# Mutations in a minibinder against a DUF1273 protein

The target was a DUF1273 domain-containing protein from Oscillospiraceae, with the sequence: MYKFFLDITIKTGYNMLTTISKGREIMKCGFIGHRDSVGIEREIYVCISELMKKGVNEFYSGGMGNFDKMCERTVKKLNGKIIFVPYNTKQVKLIDKLWYDDIVYPFSNKEYSKYDIPNRNKWLVDNSDVLICHVYKNGGAKNTLIYAEKKNKKIFYI

The starting binder was a helical protein of 65 residues: SNEELARKIIESGKDPDAIKEALRQIVIQKNGDADLILKAVIKLSKQTGIPLRILMVYLQFVLHE

Computed backbone of the complex, before any changes:
Amino acid sequence: MYKFFLDITIKTGYNMLTTISKGREIMKCGFIGHRDSVGIEREIYVCISELMKKGVNEFYSGGMGNFDKMCERTVKKLNGKIIFVPYNTKQVKLIDKLWYDDIVYPFSNKEYSKYDIPNRNKWLVDNSDVLICHVYKNGGAKNTLIYAEKKNKKIFYI
Amino acid sequence: SNEELARKIIESGKDPDAIKEALRQIVIQKNGDADLILKAVIKLSKQTGIPLRILMVYLQFVLHE
Repeated sequence: MYKFFLDITIKTGYNMLTTISKGREIMKCGFIGHRDSVGIEREIYVCISELMKKGVNEFYSGGMGNFDKMCERTVKKLNGKIIFVPYNTKQVKLIDKLWYDDIVYPFSNKEYSKYDIPNRNKWLVDNSDVLICHVYKNGGAKNTLIYAEKKNKKIFYI
Repeated sequence: SNEELARKIIESGKDPDAIKEALRQIVIQKNGDADLILKAVIKLSKQTGIPLRILMVYLQFVLHE
């Protein structure tokens, strides 16, 4: 496991080191992980803390499951901003809006679709400058990670 | 040596900057060779008591410098 993502990181890291600090106004970090993730709060803390030292202060969350929630709590602890990215208007009605600093809608209509979650996940990847992930099995998070890798996004693997 | 790198980390109180510096030296000494870097980081984990997963997170930031 570690060898595979280390090889990817070395190849991409040595060739891509200049992008985070290119004077963009506000850098965004998105989360990719499973609903049942547990026991990685320390790794998340190190990763987010180091990202914030590099000027990444706004974080996109889909608000679904344990990984997203562990990341959200960590960002709040470190005084960063969490931005909710819903997959449809039904999800917006179910969340605690006071927990989030902002909401960004990745859809233009209110009709529900079986593609709502995948479409939101792709938007989140497309609009993040960096991503952190914890992906160890097949499912929606794995599909989102594959998409992010295909798009050559900068990814930190937890 | 790995022992000296580990000592510097421990003396710093496991300060993130000291950890990243030790990892930086490993990457340089192993000329970017992933297999050799991983072996050295595993050894550093054992010598410092820092979990390997934590060192691997810091290493990613070193590699992205």

The site comprised the target's N-terminal region (including Y2, L6 and I10), a helix bearing charged and nonpolar residues (E43, V46, C47, E50), and a C-terminal strand (F156, Y157). The binder met it mainly through its fourth helix. Every structure and binding outcome described here was predicted by computation rather than measured. Each mutant was compared with its parent, the best design up to that point.

## D35->L and Y58->N

Binder D35, in helix 3, formed a salt bridge with target K3, while Y58, in helix 4, lay against target V46 and E50. The mutant underperformed severely in silico and had no reliable placement. Losing the charge pair, the aromatic surface or both may have been responsible.

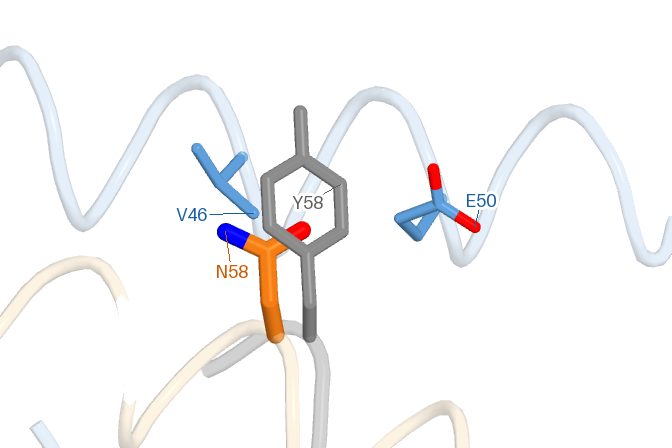
Binder Y58->N beside target V46 and E50, with the old side chain gray, the new one orange and target residues blue. Each close-up shows one of several predicted models, with close polar atoms joined by dashes; a bond that most other predictions lack is treated as absent in the text.

## L63->R and E65->A

In binder helix 4, L63 contacted target T9 and I10; the terminal E65 grazed target L17. The modelled interface held about level, and the parent was kept. R63 only brushed target T18, and A65 had no stable partner. A new contact between binder I37 and target I10 may have offset losses elsewhere.

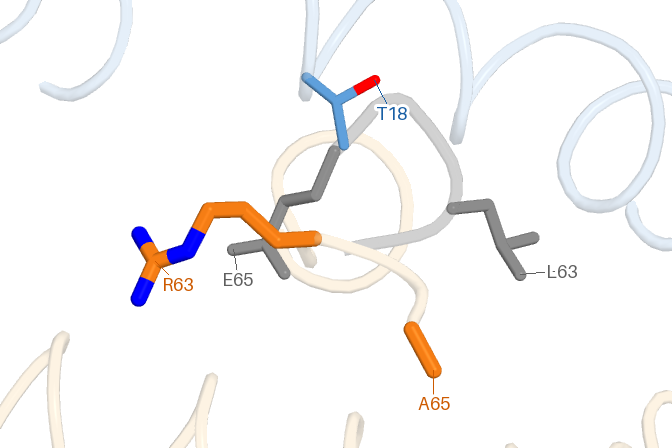
Binder L63->R and E65->A with target T18, the parent overlaid on the new pose.

## R53->V and Q60->L

Both positions lay in binder helix 4. R53 touched target Y2 and formed a salt bridge with E43, while Q60 met target T9, F156 and Y157, hydrogen-bonding to the Y157 backbone. By the model, this mutant was far less likely to bind. No dependable pose emerged, perhaps because neither nonpolar replacement could reproduce those polar interactions.

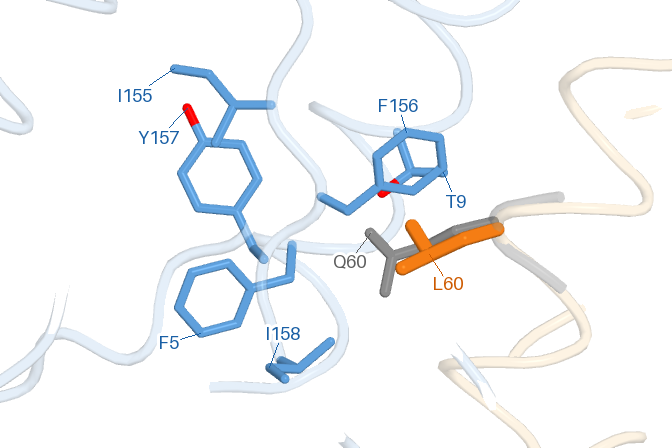
Binder Q60->L near target T9, F156 and Y157.

## L38->W and I54->W

Binder L38, in helix 3, rested on target K3, and I54, in helix 4, on target R42, E43 and V46. The modelled interface deteriorated. W54 kept the same partners, but W38 met target Y2 instead, and binder A34 and D35 lost target L6 and K3, respectively. The added bulk may have displaced helix 3.

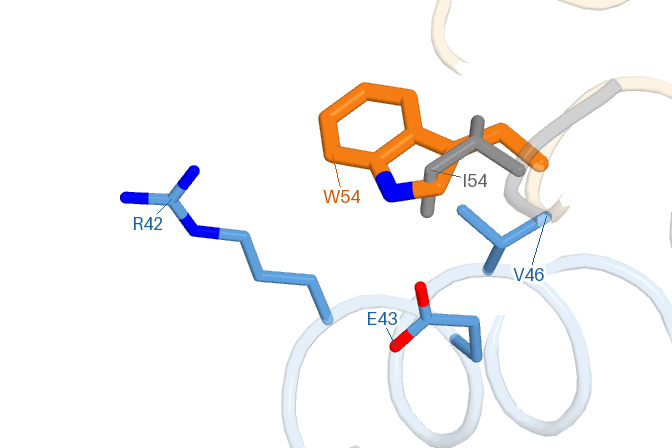
Binder I54->W with target R42, E43 and V46.

## M56->Y and H64->W

Along binder helix 4, M56 touched target Y2 and L6, and H64 touched target T9, G13, L17, K154 and F156. This mutant outperformed the starting design in silico and became the parent. Y56 only skimmed target Y157, whereas W64 retained target K154 and F156 and reached K54 and V130. The larger indole plausibly filled a recess lined by nonpolar groups and lysine stems, although this pair alone could not assign the credit.

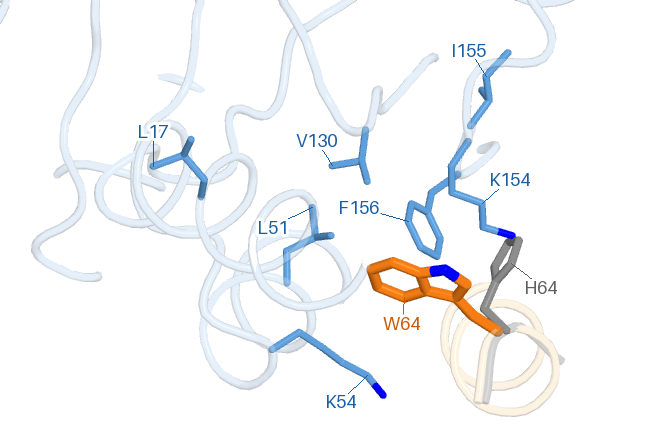
Binder H64->W among target L51, K54, V130, K154 and F156.

## P16->K and Y58->R

Binder P16, in helix 2, lightly touched target E50 and K53, and Y58 covered target V46 and E50. The model judged the mutant less likely to bind. R58 gained a salt bridge with target E50, but K16 sat near the likewise positive target K53, and binder I54 lost target V46. Repulsion and poorer packing may have outweighed the new bridge.

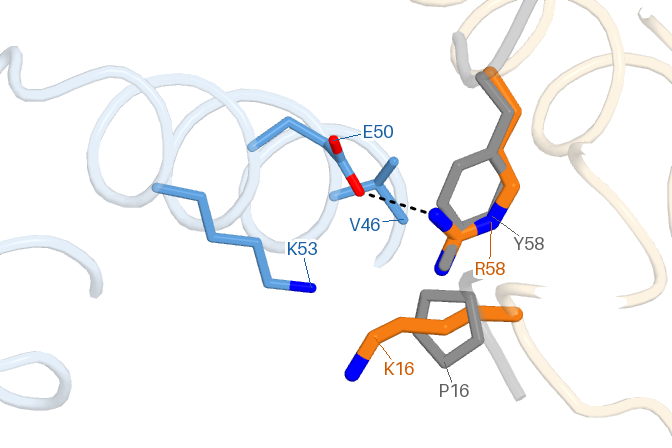
Binder Y58->R and P16->K with target V46, E50 and K53.

## I54->W and V57->W

Binder I54 contacted target R42, E43 and V46; one turn along, V57 sat against target V46 and C47. In silico, the double tryptophan underperformed by a wide margin. It could not be placed with confidence, suggesting that the closely apposed helices lacked room for both large rings.

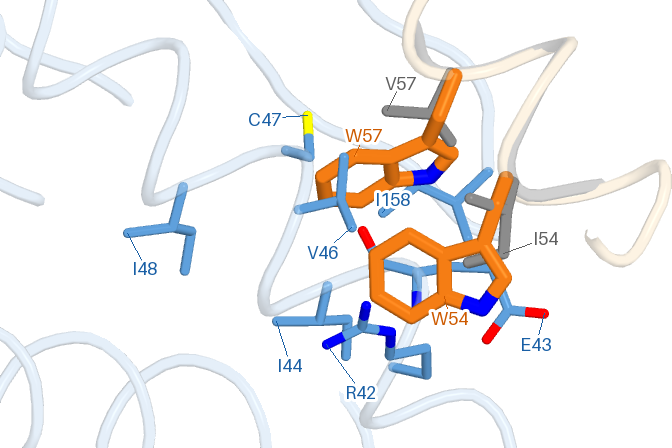
Binder V57->W and I54->W laid onto the earlier pose, near target R42, E43, V46 and C47.

## K20->P and Q60->E

Binder K20, in helix 2, paired with target E50 close to the positive K53, while Q60 contacted target F156 and bonded to the Y157 backbone. The modelled interface deteriorated sharply. E60 kept that hydrogen bond, and binder D17 gained a salt bridge with target K53, but P20 scarcely reached target E50. Proline removed a charge pair and may have distorted its helix; partly burying glutamate could also have been costly.

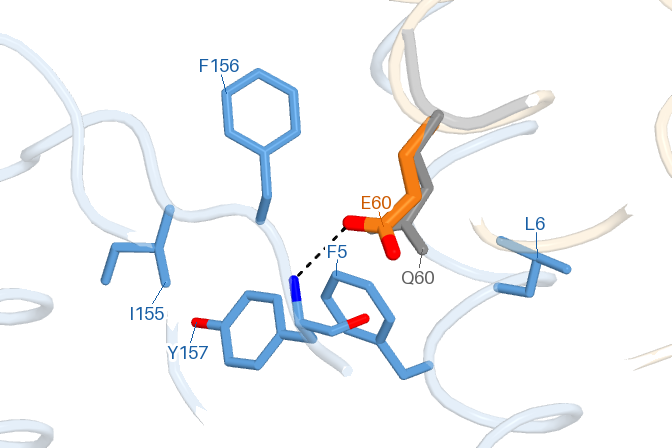
Binder Q60->E with target F5, F156 and Y157, the parent overlaid on the new pose.

## Y58->N and F61->W

Binder Y58 lay over target V46 and E50, and its helix 4 neighbour F61 nestled among target C47, E50, L51 and F156. Predicted binding became far less likely, with no trustworthy pose. Y58->N had now appeared in two severe setbacks, which cast suspicion on it without isolating it. Tryptophan may also have crowded position 61.

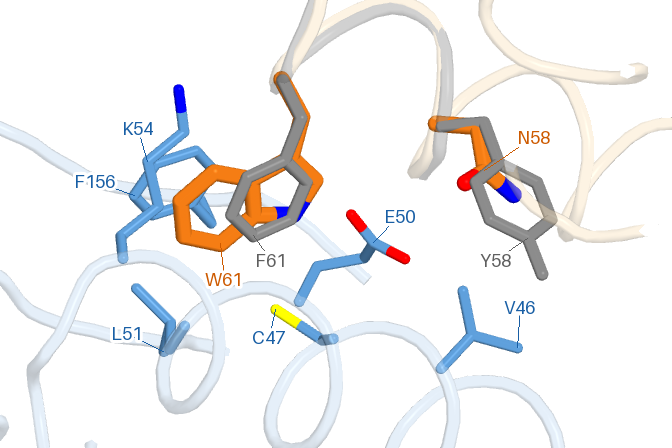
Binder F61->W and Y58->N laid onto the earlier pose, near target V46, C47, E50, L51 and F156.

## R53->I and I54->K

Binder R53 formed a salt bridge with target E43, and I54 touched target R42, E43 and V46. The mutant greatly underperformed its parent in silico. I53 contacted target Y2, E43 and I158 without a charge pair, and K54 retained only target V46. New contacts with the target's N-terminal region apparently could not compensate for the lost bridge or for lysine replacing a compact hydrophobic group.

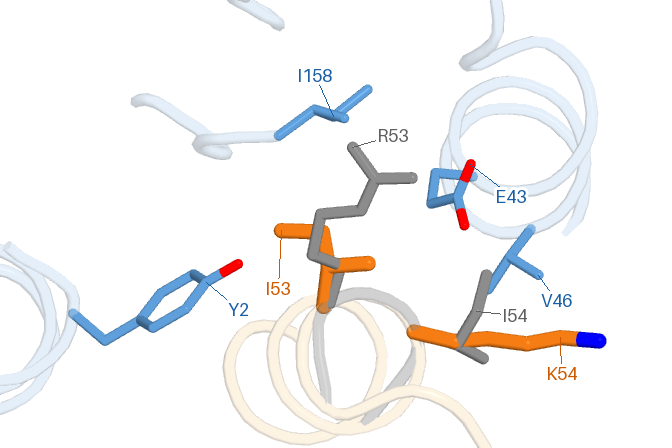
Binder R53->I and I54->K with target Y2, E43, V46 and I158, the parent overlaid on the new pose.

## Q60->M and W64->Y

Binder Q60 bonded to the backbone of target Y157, while W64 lay among target K54, V130, K154 and F156. A large deterioration of the modelled interface followed. M60 stayed against the strand but lost the hydrogen bond. Y64 touched target G13 and F156 and bonded to the I155 backbone, which seemingly did not make up for the interactions surrendered.

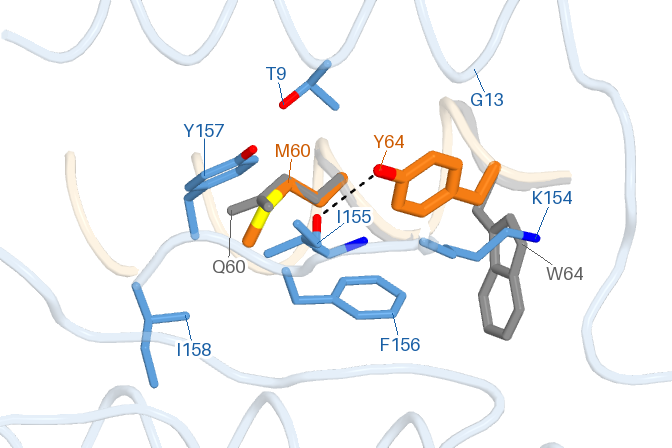
Binder W64->Y and Q60->M with target G13, I155, F156 and Y157, the parent overlaid on the new pose.

## I54->K and V57->M

The branched binder residues I54 and V57 together covered target R42, E43, V46 and C47. Their replacement left the binder much less likely to bind, by the model. No credible pose remained to inspect, but longer, flexible chains, one of them charged, probably suited this close packing poorly.

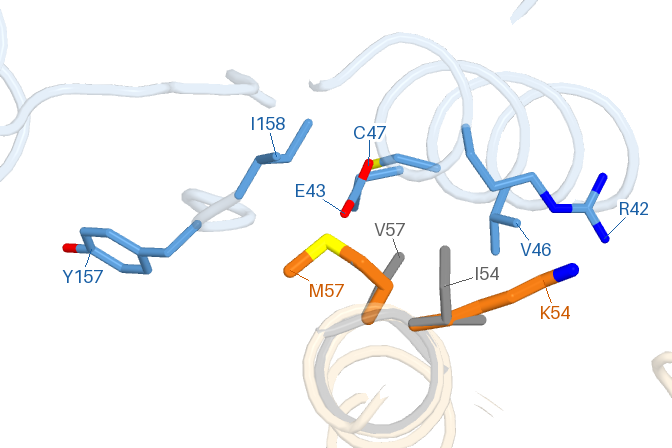
Binder V57->M and I54->K laid onto the earlier pose, near target R42, E43, V46 and C47.

## Q60->L and W64->F

Binder Q60 met target F156 and Y157, and W64 reached target K54, V130, K154 and F156. This pair underperformed heavily in silico. L60 touched target T9 and F156 without a backbone bond, while F64 exchanged target K54 and V130 for T9 and G13. As with Q60->M and W64->Y, the missing bond and smaller ring were both plausible causes.

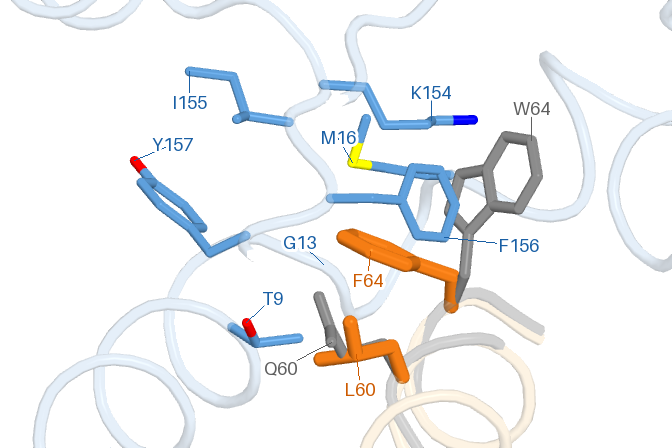
Binder W64->F and Q60->L with target T9, G13, K154 and F156, the parent overlaid on the new pose.

## I28->K and Y56->M

Binder I28, in helix 2, had no lasting target contact, and Y56 only grazed target Y157. The mutant was about as likely to bind, by the model, and the parent was retained. K28 remained without a partner, while the restored M56 touched target Y2. Unless I28->K masked an effect, this pointed to H64->W as the main source of the earlier gain.

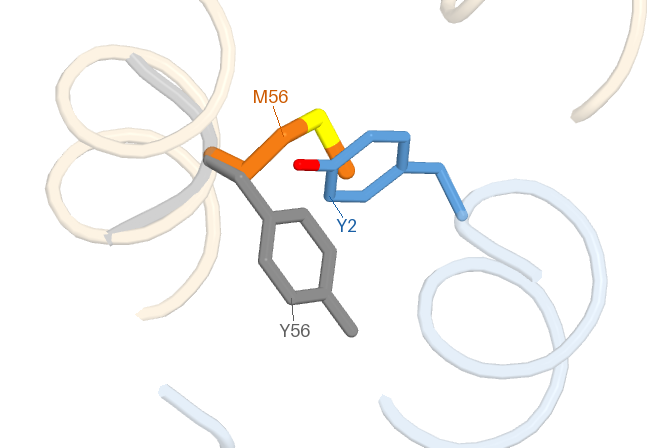
Binder Y56->M with target Y2, the parent overlaid on the new pose.

## N31->G and I42->K

Neither binder N31, in a loop, nor I42, in helix 3, consistently touched the target. The modelled interface improved, and both mutations were carried forward. The new residues also lacked stable target contacts, so direct interactions did not explain the result. However, binder A34 now met target I10 and K11, and binder I37 met target I10. A more accommodating glycine turn or a more polar surface may have let helix 3 settle differently.

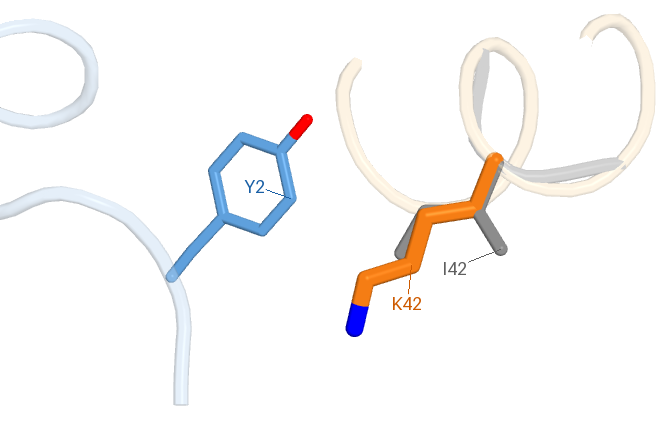
Binder I42->K with target Y2, the previous parent overlaid on the new pose.

## R53->Y and F61->N

In the new parent, binder R53 paired with target E43, and F61 contacted target C47, E50, L51 and F156. The mutant was far less likely to bind, according to the model. Y53 touched target E43 without a salt bridge, and N61 reached only target E50 and K54. Removing the charge pair, vacating a hydrophobic pocket or both probably accounted for the decline.

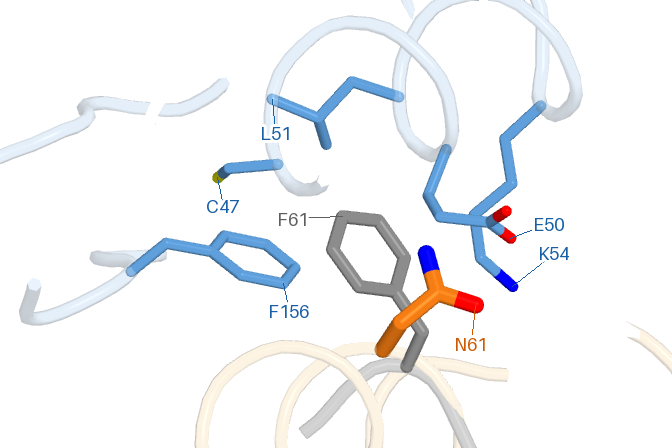
Binder F61->N among target C47, E50, L51, K54 and F156.

## The resulting design

The best design carried N31->G, I42->K, M56->Y and H64->W. It far outperformed the starting binder in silico, and its interface was predicted with confidence.

Its sequence was: SNEELARKIIESGKDPDAIKEALRQIVIQKGGDADLILKAVKKLSKQTGIPLRILYVYLQFVLWE

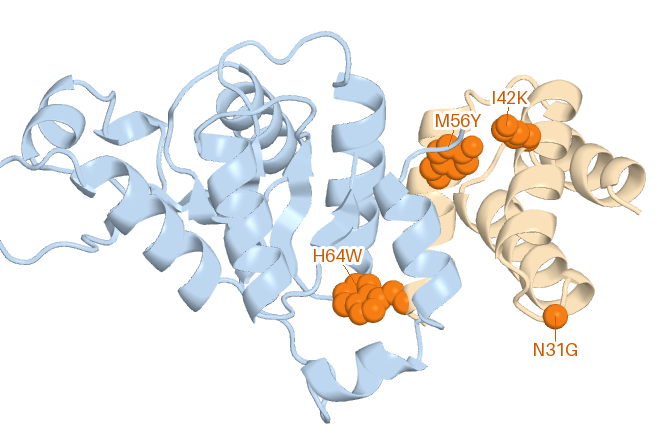
The whole final complex, with the target pale blue, the binder pale orange and side chains that differ from the start as orange spheres.

## What the predictions favored

The predictions favored an interface carried by binder helix 4. Compact, branched I54 and V57 fitted the target helix around V46, while aromatic Y58 covered target V46 and E50, and F61 lay among target C47, L51 and F156. Tryptophan was preferred at binder position 64, where it finally contacted target L17, L51, K54, V130, K154 and F156.

Polar interactions bordered this core. Positive side chains at binder positions 20 and 53 paired with target E50 and E43, respectively, and neutral glutamine at 60 bonded to the target's Y157 backbone. Helix 3 added nonpolar contacts around target I10, accompanied by glycine at binder position 31 and lysine at 42. Binder positions 56, 63 and 65 appeared more tolerant.

The predictions disfavored designs with bulkier or charged residues at binder positions 54 and 57, nonaromatic residues at 58 or 61, tryptophan at 38 or 61, or smaller rings at 64. They also disfavored replacing binder R53 or Q60, putting proline at 20, or adding positive charge beside target K53. Because mutations came in pairs, these preferences were firmer for the combinations than for any single residue.